# Mutational analysis of a minibinder against a RelE family toxin

The target is the RelE family toxin component of a toxin-antitoxin system from Eubacteriales.

Target sequence: MYNIIFYEGKDGSSGVADLLKELREKADTSKDAKINFCKIVAYLDLLSERGTAMGEPVLKYLGDGIWELRPLRNRILFASYQEDGFIILHHFIKKTQKTPAREIRRAKANLRDFEKRNGG

Starting binder sequence: DELKELRELQLFLKADFYLDQIVMLKKLGKDKEKRREFRREFFRLMRKLRRAFKSVEGDDPETRLRKMIESYREVKKELKEIFKEIKKRNQ

Predicted complex (target, then binder):
Amino acid sequence: MYNIIFYEGKDGSSGVADLLKELREKADTSKDAKINFCKIVAYLDLLSERGTAMGEPVLKYLGDGIWELRPLRNRILFASYQEDGFIILHHFIKKTQKTPAREIRRAKANLRDFEKRNGG
Amino acid sequence: DELKELRELQLFLKADFYLDQIVMLKKLGKDKEKRREFRREFFRLMRKLRRAFKSVEGDDPETRLRKMIESYREVKKELKEIFKEIKKRNQ
Repeated sequence: MYNIIFYEGKDGSSGVADLLKELREKADTSKDAKINFCKIVAYLDLLSERGTAMGEPVLKYLGDGIWELRPLRNRILFASYQEDGFIILHHFIKKTQKTPAREIRRAKANLRDFEKRNGG
Repeated sequence: DELKELRELQLFLKADFYLDQIVMLKKLGKDKEKRREFRREFFRLMRKLRRAFKSVEGDDPETRLRKMIESYREVKKELKEIFKEIKKRNQ
């Protein structure tokens, strides 16, 4: 089993955690929110159980240690952390077939920030 | 249909537990040792919760529902107690 850690910025913000909180709050009254919430959580749960071995279409390697979970139109960027975990770095909504370079750069920046503040 | 509802509930409970961790970590601030200790305890409890959910997969739906809720309440209470102990250290 792999530990799932959510990245927090210097101000304590966590985009993926905030997304999950919003979807959870809306799930009782919005079918779309419930469907997205369940799919995102199911994919995070699979990541925790199987790691990256579950393969496509659930996840895809983007290079430079950055991976992408693909629950519906949500994209969640993550990296390996230590031997037994993953750090959830960034999310965005799919608008093009190819993952925009800016989103990958944000995930890389968040990973570097995480390692500086939590790697010691 | 009942199995789908139980599966969805299980995912909601796991997600709520992850969200509790995030909120509590923010309240611990910048104390790296407290945050590290809290993460260790959280993942220990998450493993306990996963095992409890797996252990009832052979039970009838009503029994599964009851046992899942009981297990969730137990780990959530335990997490709150651990958080309080860690947070008040070194006042």

All structures and effects described here are computational predictions, not measurements, and real binding may differ.

## Variant 1: Leu19Val

According to the model, Leu19Val likely has no effect on binding. Leu19, in the binder's first helix, rests against target Leu20, Lys21 and Arg24. Valine keeps these partners and also reaches target Phe37. Nearby contacts are both made and broken, and binder Glu8 loses its salt bridge to target Lys34. The site appears to accept either aliphatic side chain, and the starting design remains the current lead.

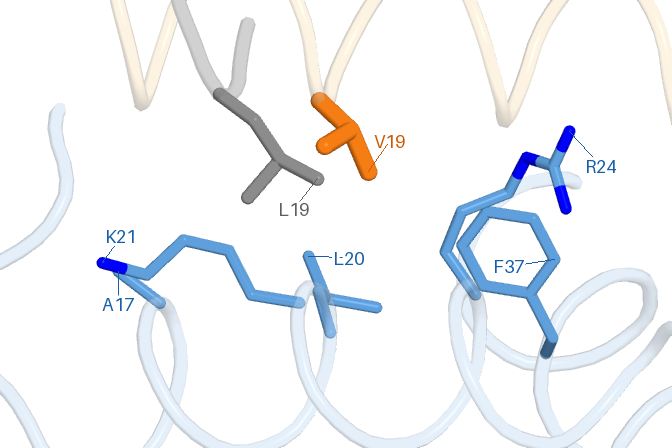
Leu19Val beside target Leu20, Lys21, Arg24 and Phe37, with the old side chain in gray, the new one in orange and target residues in blue. Only one of the repeated predictions is pictured each time, with dashes for its possible hydrogen bonds; the text follows the consensus of the predictions, so the two can differ.

## Variant 2: Arg47Lys

The binder bearing Arg47Lys is predicted to engage the target far more tightly than the current lead does. Arg47, in the second helix, lies against target Met1 and hydrogen-bonds to target Asn3. Lysine retains only the Met1 contact, while binder Phe43 gains contacts with target Met1 and Tyr2. The slimmer side chain may let this helix settle against the target's N-terminus, although contacts are also lost elsewhere and the size of the gain is not fully explained. Arg47Lys is carried forward.

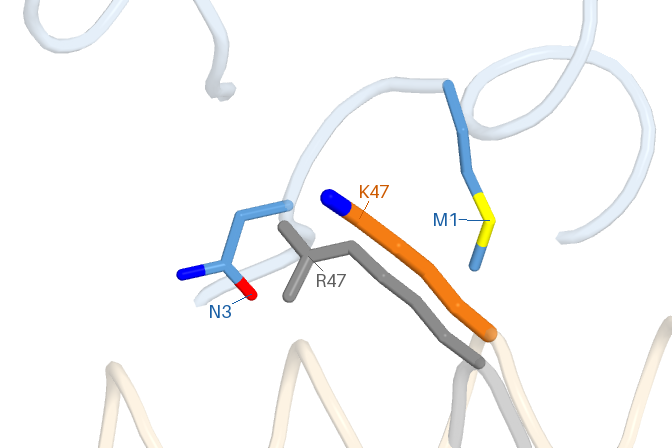
Arg47Lys with target Met1 and Asn3.

## Variant 3: Phe12Leu

For the Phe12Leu variant, the predicted strength of binding falls. In the first helix, the binder's Phe12 ring spans target Arg24, Ala27, Phe37 and Cys38, whereas leucine reaches only Phe37. A hydrogen bond from binder Lys26 to the backbone of target Gly12 also disappears. In this background, the smaller side chain seems to leave much of the patch uncovered. Phe12 stays.

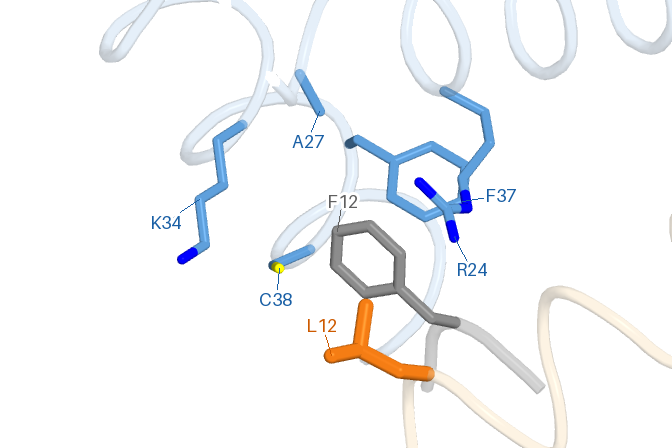
Phe12Leu among target Arg24, Ala27, Lys34, Phe37 and Cys38.

## Variant 4: Tyr18Phe

With Tyr18Phe swapped in, the binder is expected to end up weaker. Tyr18, in the first helix, lies on Ile4 and Phe6 of a target strand. Without its hydroxyl, the ring instead meets Val41 and Leu44 of a target helix. Binder Glu8 loses its salt bridge, and binder Leu11 and Phe12 lose contact with target Ala42 and Ala27, respectively. The cost may come from this wider rearrangement more than from the hydroxyl itself. Tyr18 is retained.

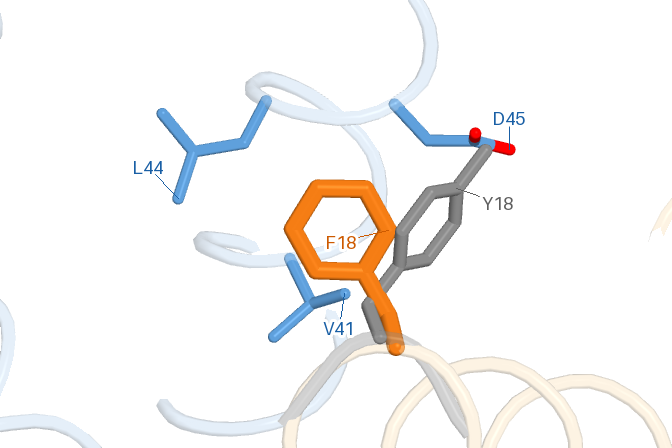
Tyr18Phe near target Val41, Leu44 and Asp45, with the old binder superimposed on the new pose.

## Variant 5: Met46Tyr

The model suggests that Met46Tyr enhances binding. Met46, in the second helix, contacts target Met1. Tyrosine preserves that contact and adds a hydrogen bond to target Asp45. A ring tipped with a hydroxyl plausibly suits a spot where a nonpolar side chain and a carboxylate lie close together. This variant becomes the current lead.

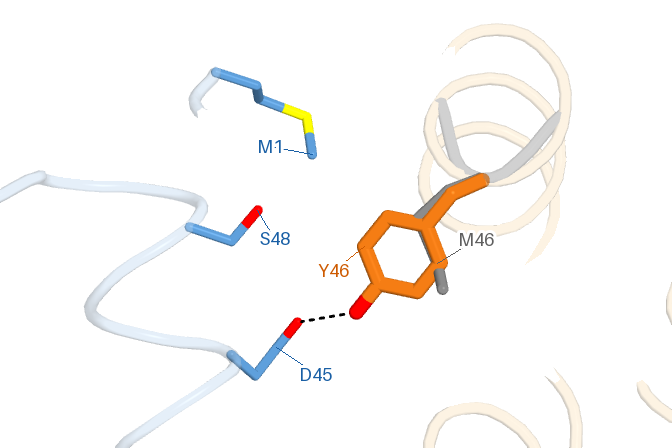
Met46Tyr with target Met1, Asp45 and Ser48.

## Variant 6: Ile22Gln/Phe43His

The binder carrying Ile22Gln/Phe43His is modelled as holding the target more tightly than the current lead does. In the first helix, Gln22 touches target Phe6 and Ala17, as isoleucine did. In the second, His43 keeps the phenylalanine's contacts with target Met1, Tyr2 and Asn3 and adds a hydrogen bond to the Met1 backbone, which a phenyl ring cannot form. That bond is a possible source of the gain, but the mutations arrive together and neither can be credited alone. Both are carried forward.

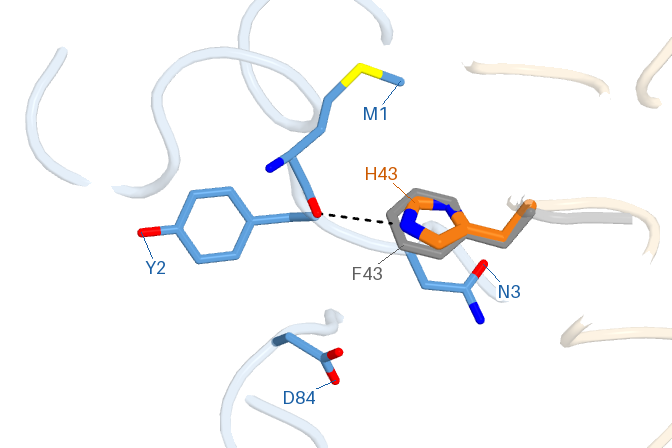
Phe43His with target Met1, Tyr2, Asn3 and Asp84.

## Variant 7: Val23Glu/Arg36Gln

For Val23Glu/Arg36Gln, the computed strength of binding holds steady. Val23, in the binder's first helix, has no stable partner on the target, and glutamate there forms a salt bridge with target Lys21. In the second helix, Arg36 hydrogen-bonds to the backbone of target Gly119, while glutamine only grazes target Asn118. The gain and loss may cancel, or both may be minor. Neither mutation is kept.

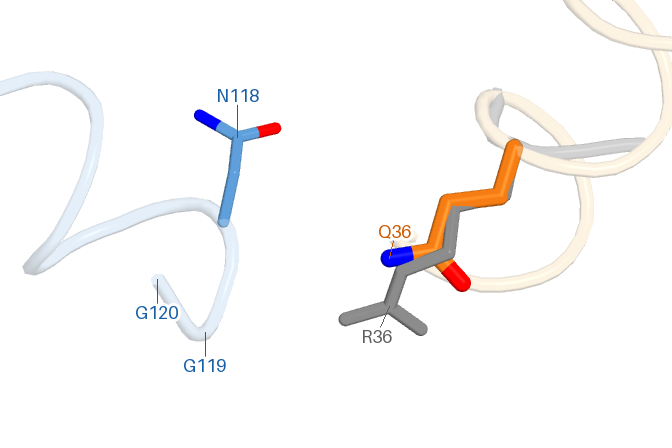
Arg36Gln near target Asn118, Gly119 and Gly120.

## Variant 8: Ser71Ala

Introducing Ser71Ala leaves a binder predicted to perform just like the current lead. Position 71 is in the third helix, and neither residue makes lasting contact with the target. Alanine generally favors helices more than serine does, but no benefit to the complex is apparent. Ser71 stays.

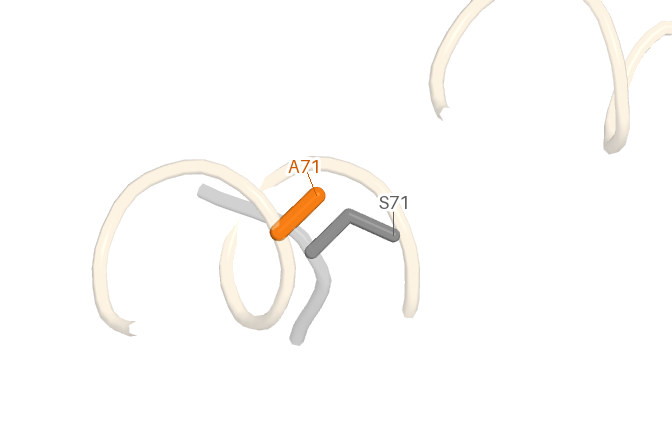
Ser71Ala, with no target residue close enough to be drawn.

## Variant 9: Glu5Ala

In the model, Glu5Ala likely makes no difference to binding. Although position 5 belongs to the binder's first helix, neither glutamate nor alanine engages the target steadily, so the charge removed seems to have no interface role. The current lead is unchanged.

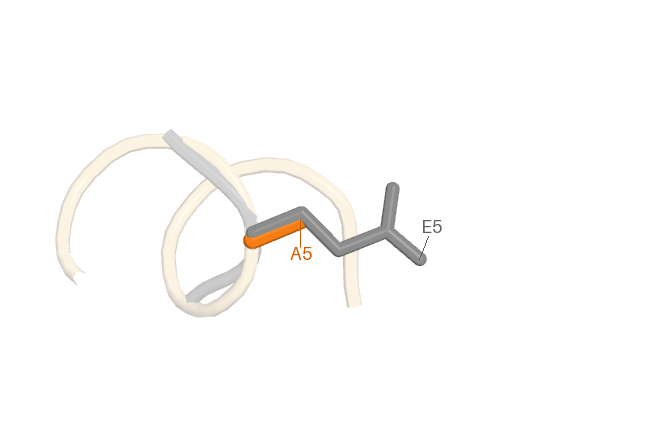
Glu5Ala, with no target residue within drawing range.

## Variant 10: Lys32Thr

The Lys32Thr binder is expected to engage the target as tightly as the current lead does. Lys32, in the second helix, leans against target Arg117, which the shorter threonine scarcely reaches. This contact near the target's C-terminus appears to contribute little. The mutation is not adopted.

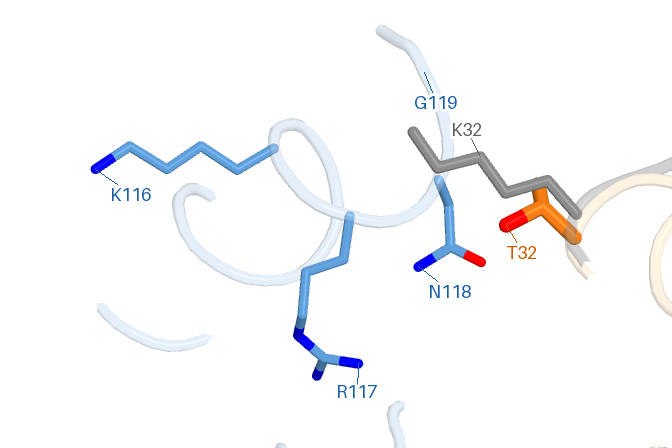
Lys32Thr near target Lys116, Arg117, Asn118 and Gly119.

## Variant 11: Glu8Arg

For the Glu8Arg variant, predicted binding strength drops sharply. Binder Glu8, in the first helix, forms a salt bridge with target Lys34 and touches target Cys38. Arginine lies against both, but now places a positive charge next to the lysine. The contact between binder Lys32 and target Arg117 is lost as well. Turning attraction into repulsion is the likeliest cause, particularly since Leu19Val lost the same salt bridge without a net penalty. Glu8 is retained.

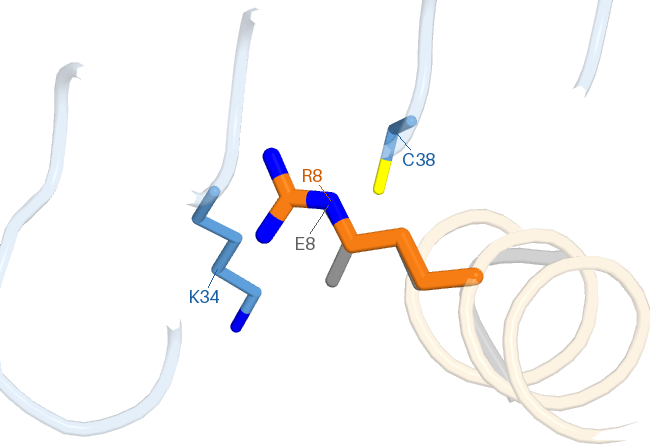
Glu8Arg with target Lys34 and Cys38.

## Variant 12: Arg35Lys/Arg36Ser

With Arg35Lys/Arg36Ser in place, the binder is computed to bind much as the current lead does. Both positions lie in the second helix. Arg35 only brushes target Asn118, whereas lysine forms a salt bridge with the target's own Glu8. Ser36 gives up the arginine's hydrogen bond to the backbone of target Gly119 and finds no steady partner. As with Val23Glu/Arg36Gln, one polar interaction is traded for another without apparent profit, and the pair is set aside.

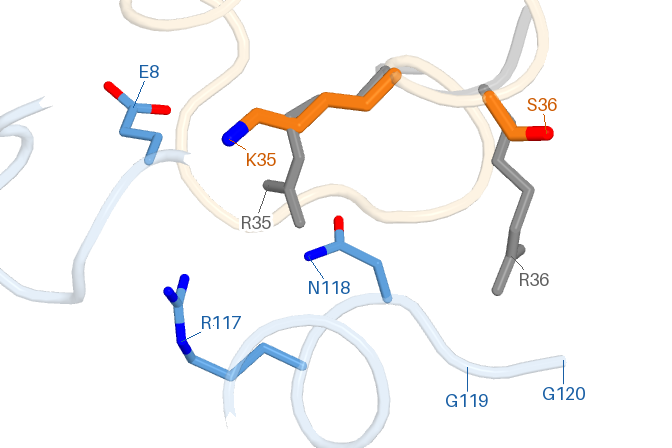
Arg35Lys/Arg36Ser with target Glu8, Arg117, Asn118, Gly119 and Gly120.

## Variant 13: Gln22Ser

The model indicates that Gln22Ser likely diminishes binding. Binder Gln22 rests on target Phe6 and Ala17, while serine makes only glancing contact with target Phe6 and Glu8. Since both isoleucine and glutamine cover the Phe6 and Ala17 surface, the position probably needs sufficient bulk and reach, which a small polar residue cannot supply. Gln22 stays.

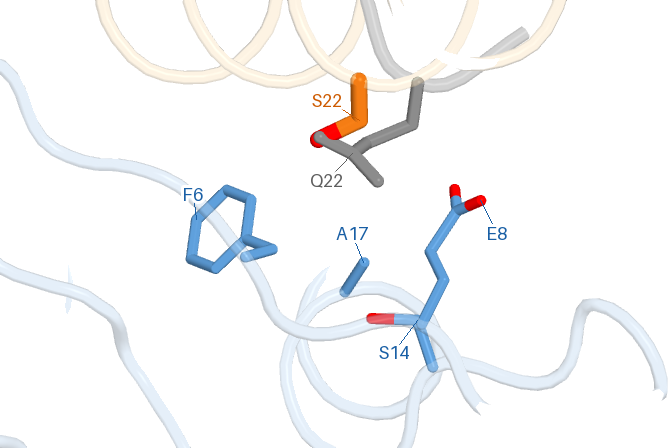
Gln22Ser with target Phe6, Glu8, Ser14 and Ala17.

## Variant 14: Ala15Gly

The binder bearing Ala15Gly is predicted to grip the target more tightly than the current lead does. The methyl group of Ala15, in the first helix, sits against target Phe37 and Val41, and glycine hardly touches them. However, binder Asp16 gains contact with target Arg24, and binder Leu19 with target Leu20 and Arg24. Glycine usually destabilizes a helix, but here removing the methyl may let the neighboring side chains seat more closely. Ala15Gly is carried forward.

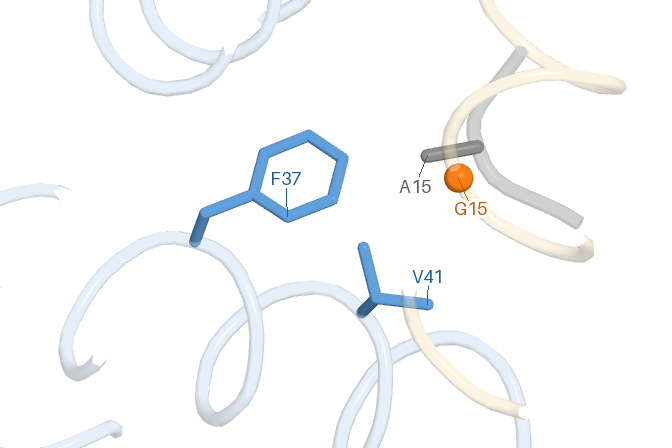
Ala15Gly facing target Phe37 and Val41.

## Variant 15: Phe12Leu

For Phe12Leu in the updated lead, the modelled strength of binding persists. Leucine loses the ring's contacts with target Ala27 and Lys34 but keeps target Arg24, Phe37 and Cys38, and binder Glu8 now lies more closely against Lys34. Leucine thus covers more of the patch than in Variant 3, which may explain why it is now tolerated. Several mutations separate the two backgrounds, so none can be singled out as responsible. With nothing gained, Phe12 stays.

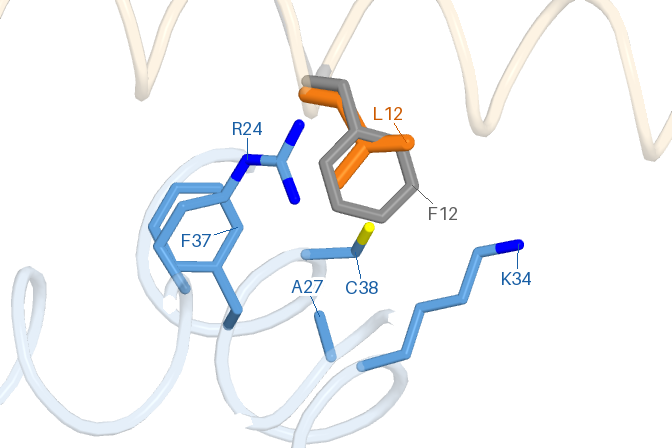
Phe12Leu with target Arg24, Ala27, Lys34, Phe37 and Cys38.

## Variant 16: Tyr18Phe

Swapping Tyr18Phe into the present background gives a binder expected to match the current lead. The phenylalanine loses contact with target Ile4 but remains on target Phe6, without the move toward Val41 seen in Variant 4. The hydroxyl therefore seems dispensable as long as the ring stays on the target strand. Tyr18 is retained.

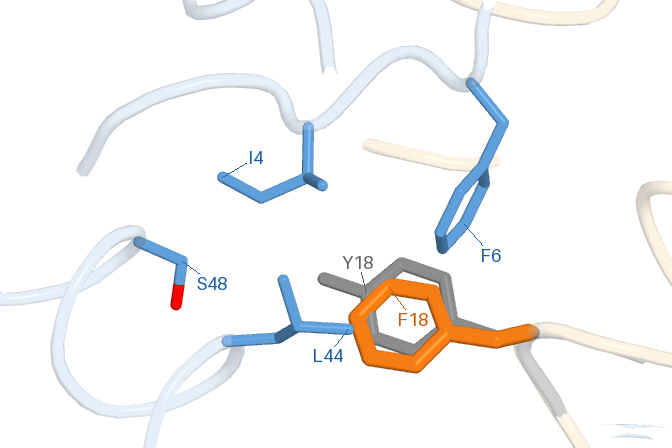
Tyr18Phe with target Ile4, Phe6, Leu44 and Ser48.

## Variant 17: Arg50Ser

By the model's account, Arg50Ser likely leaves binding unaffected. Arg50, in the second helix, touches target Met1 and forms salt bridges with target Asp45 and Glu49. Serine keeps only the Met1 contact. The contacts do not explain this tolerance, although exposed ion pairs often yield little because they compete with water. Arg50 stays.

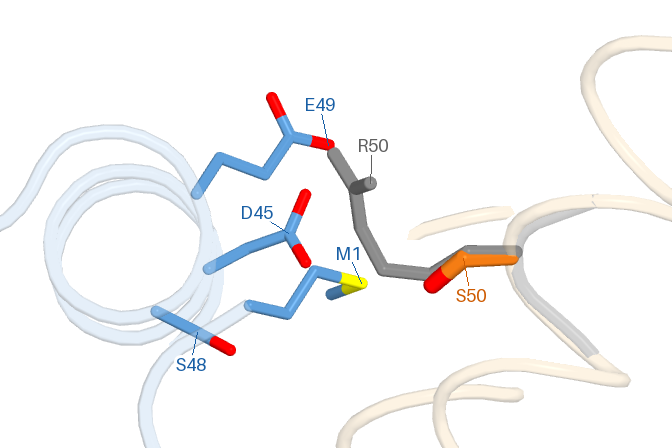
Arg50Ser with target Met1, Asp45, Ser48 and Glu49.

## Variant 18: Arg36Gln

The binder with Arg36Gln alone is predicted to hold the target as tightly as the current lead does. Binder Arg36 now hydrogen-bonds to the backbone of target Asn118, and glutamine does the same. A neutral amide can serve a backbone partner, so the positive charge appears unnecessary, in keeping with the earlier variants at this position. The current lead is unchanged.

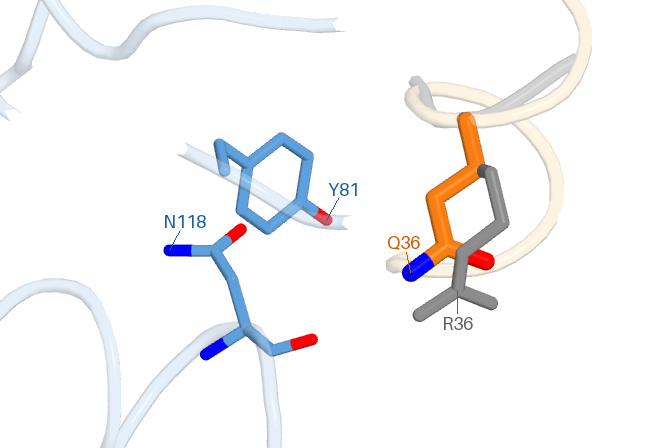
Arg36Gln with target Tyr81 and Asn118.

## Variant 19: Arg50Ser/Lys88Ala

For Arg50Ser/Lys88Ala, the computed strength of binding stays about the same. Ser50 again retains target Met1 while losing the salt bridges to target Asp45 and Glu49, and binder Lys54 now pairs with Glu49. Position 88, in the third helix, has no stable target contact as either lysine or alanine. Since Arg50Ser is also neutral alone, compensation by Lys54 need not be invoked. Neither mutation is adopted.

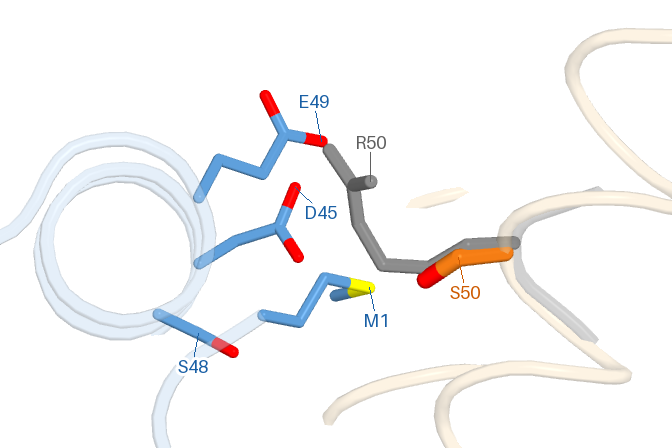
Arg50Ser near target Met1, Asp45, Ser48 and Glu49.

## The final design and the target's preferences

The best design combines Ala15Gly/Ile22Gln/Phe43His/Met46Tyr/Arg47Lys. It is predicted to bind far more strongly than the starting design, and its interface is modelled with confidence.

Final binder sequence: DELKELRELQLFLKGDFYLDQQVMLKKLGKDKEKRREFRREFHRLYKKLRRAFKSVEGDDPETRLRKMIESYREVKKELKEIFKEIKKRNQ

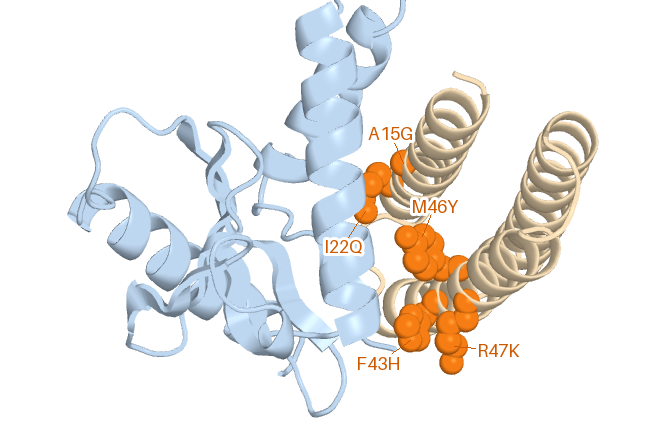
The final complex, with the target in pale blue, the binder in pale orange and the side chains that differ from the start as orange spheres.

Along the binder's first helix, the predictions favor an acidic residue at position 8, opposite target Lys34, and glycine over alanine at 15, facing target Phe37 and Val41. Position 12 calls for a large hydrophobe beside target Phe37 and Cys38, and position 18 for an aromatic ring on target Phe6, with phenylalanine and tyrosine, respectively, the safer choices across backgrounds. Position 19 accepts leucine or valine, while 22 needs enough bulk to cover target Phe6 and Ala17. Binder Leu11 lies against target Val41 and Ala42, and binder Lys14 and Asp16 pair with target Asp45 and Arg24, though these positions remain untested.

Along the second helix, the predictions favor a close fit around target Met1: lysine over arginine at 47, tyrosine at 46 to hydrogen-bond with target Asp45, and histidine at 43, the last supported only together with Gln22. Binder positions 32, 35, 36 and 50 tolerate the substitutions tried, as do the noncontacting positions 5, 71 and 88, and the variants that add peripheral salt bridges bring no net predicted gain. The features to avoid are a side chain as small as serine at 22 and, above all, a positive charge at 8 beside target Lys34.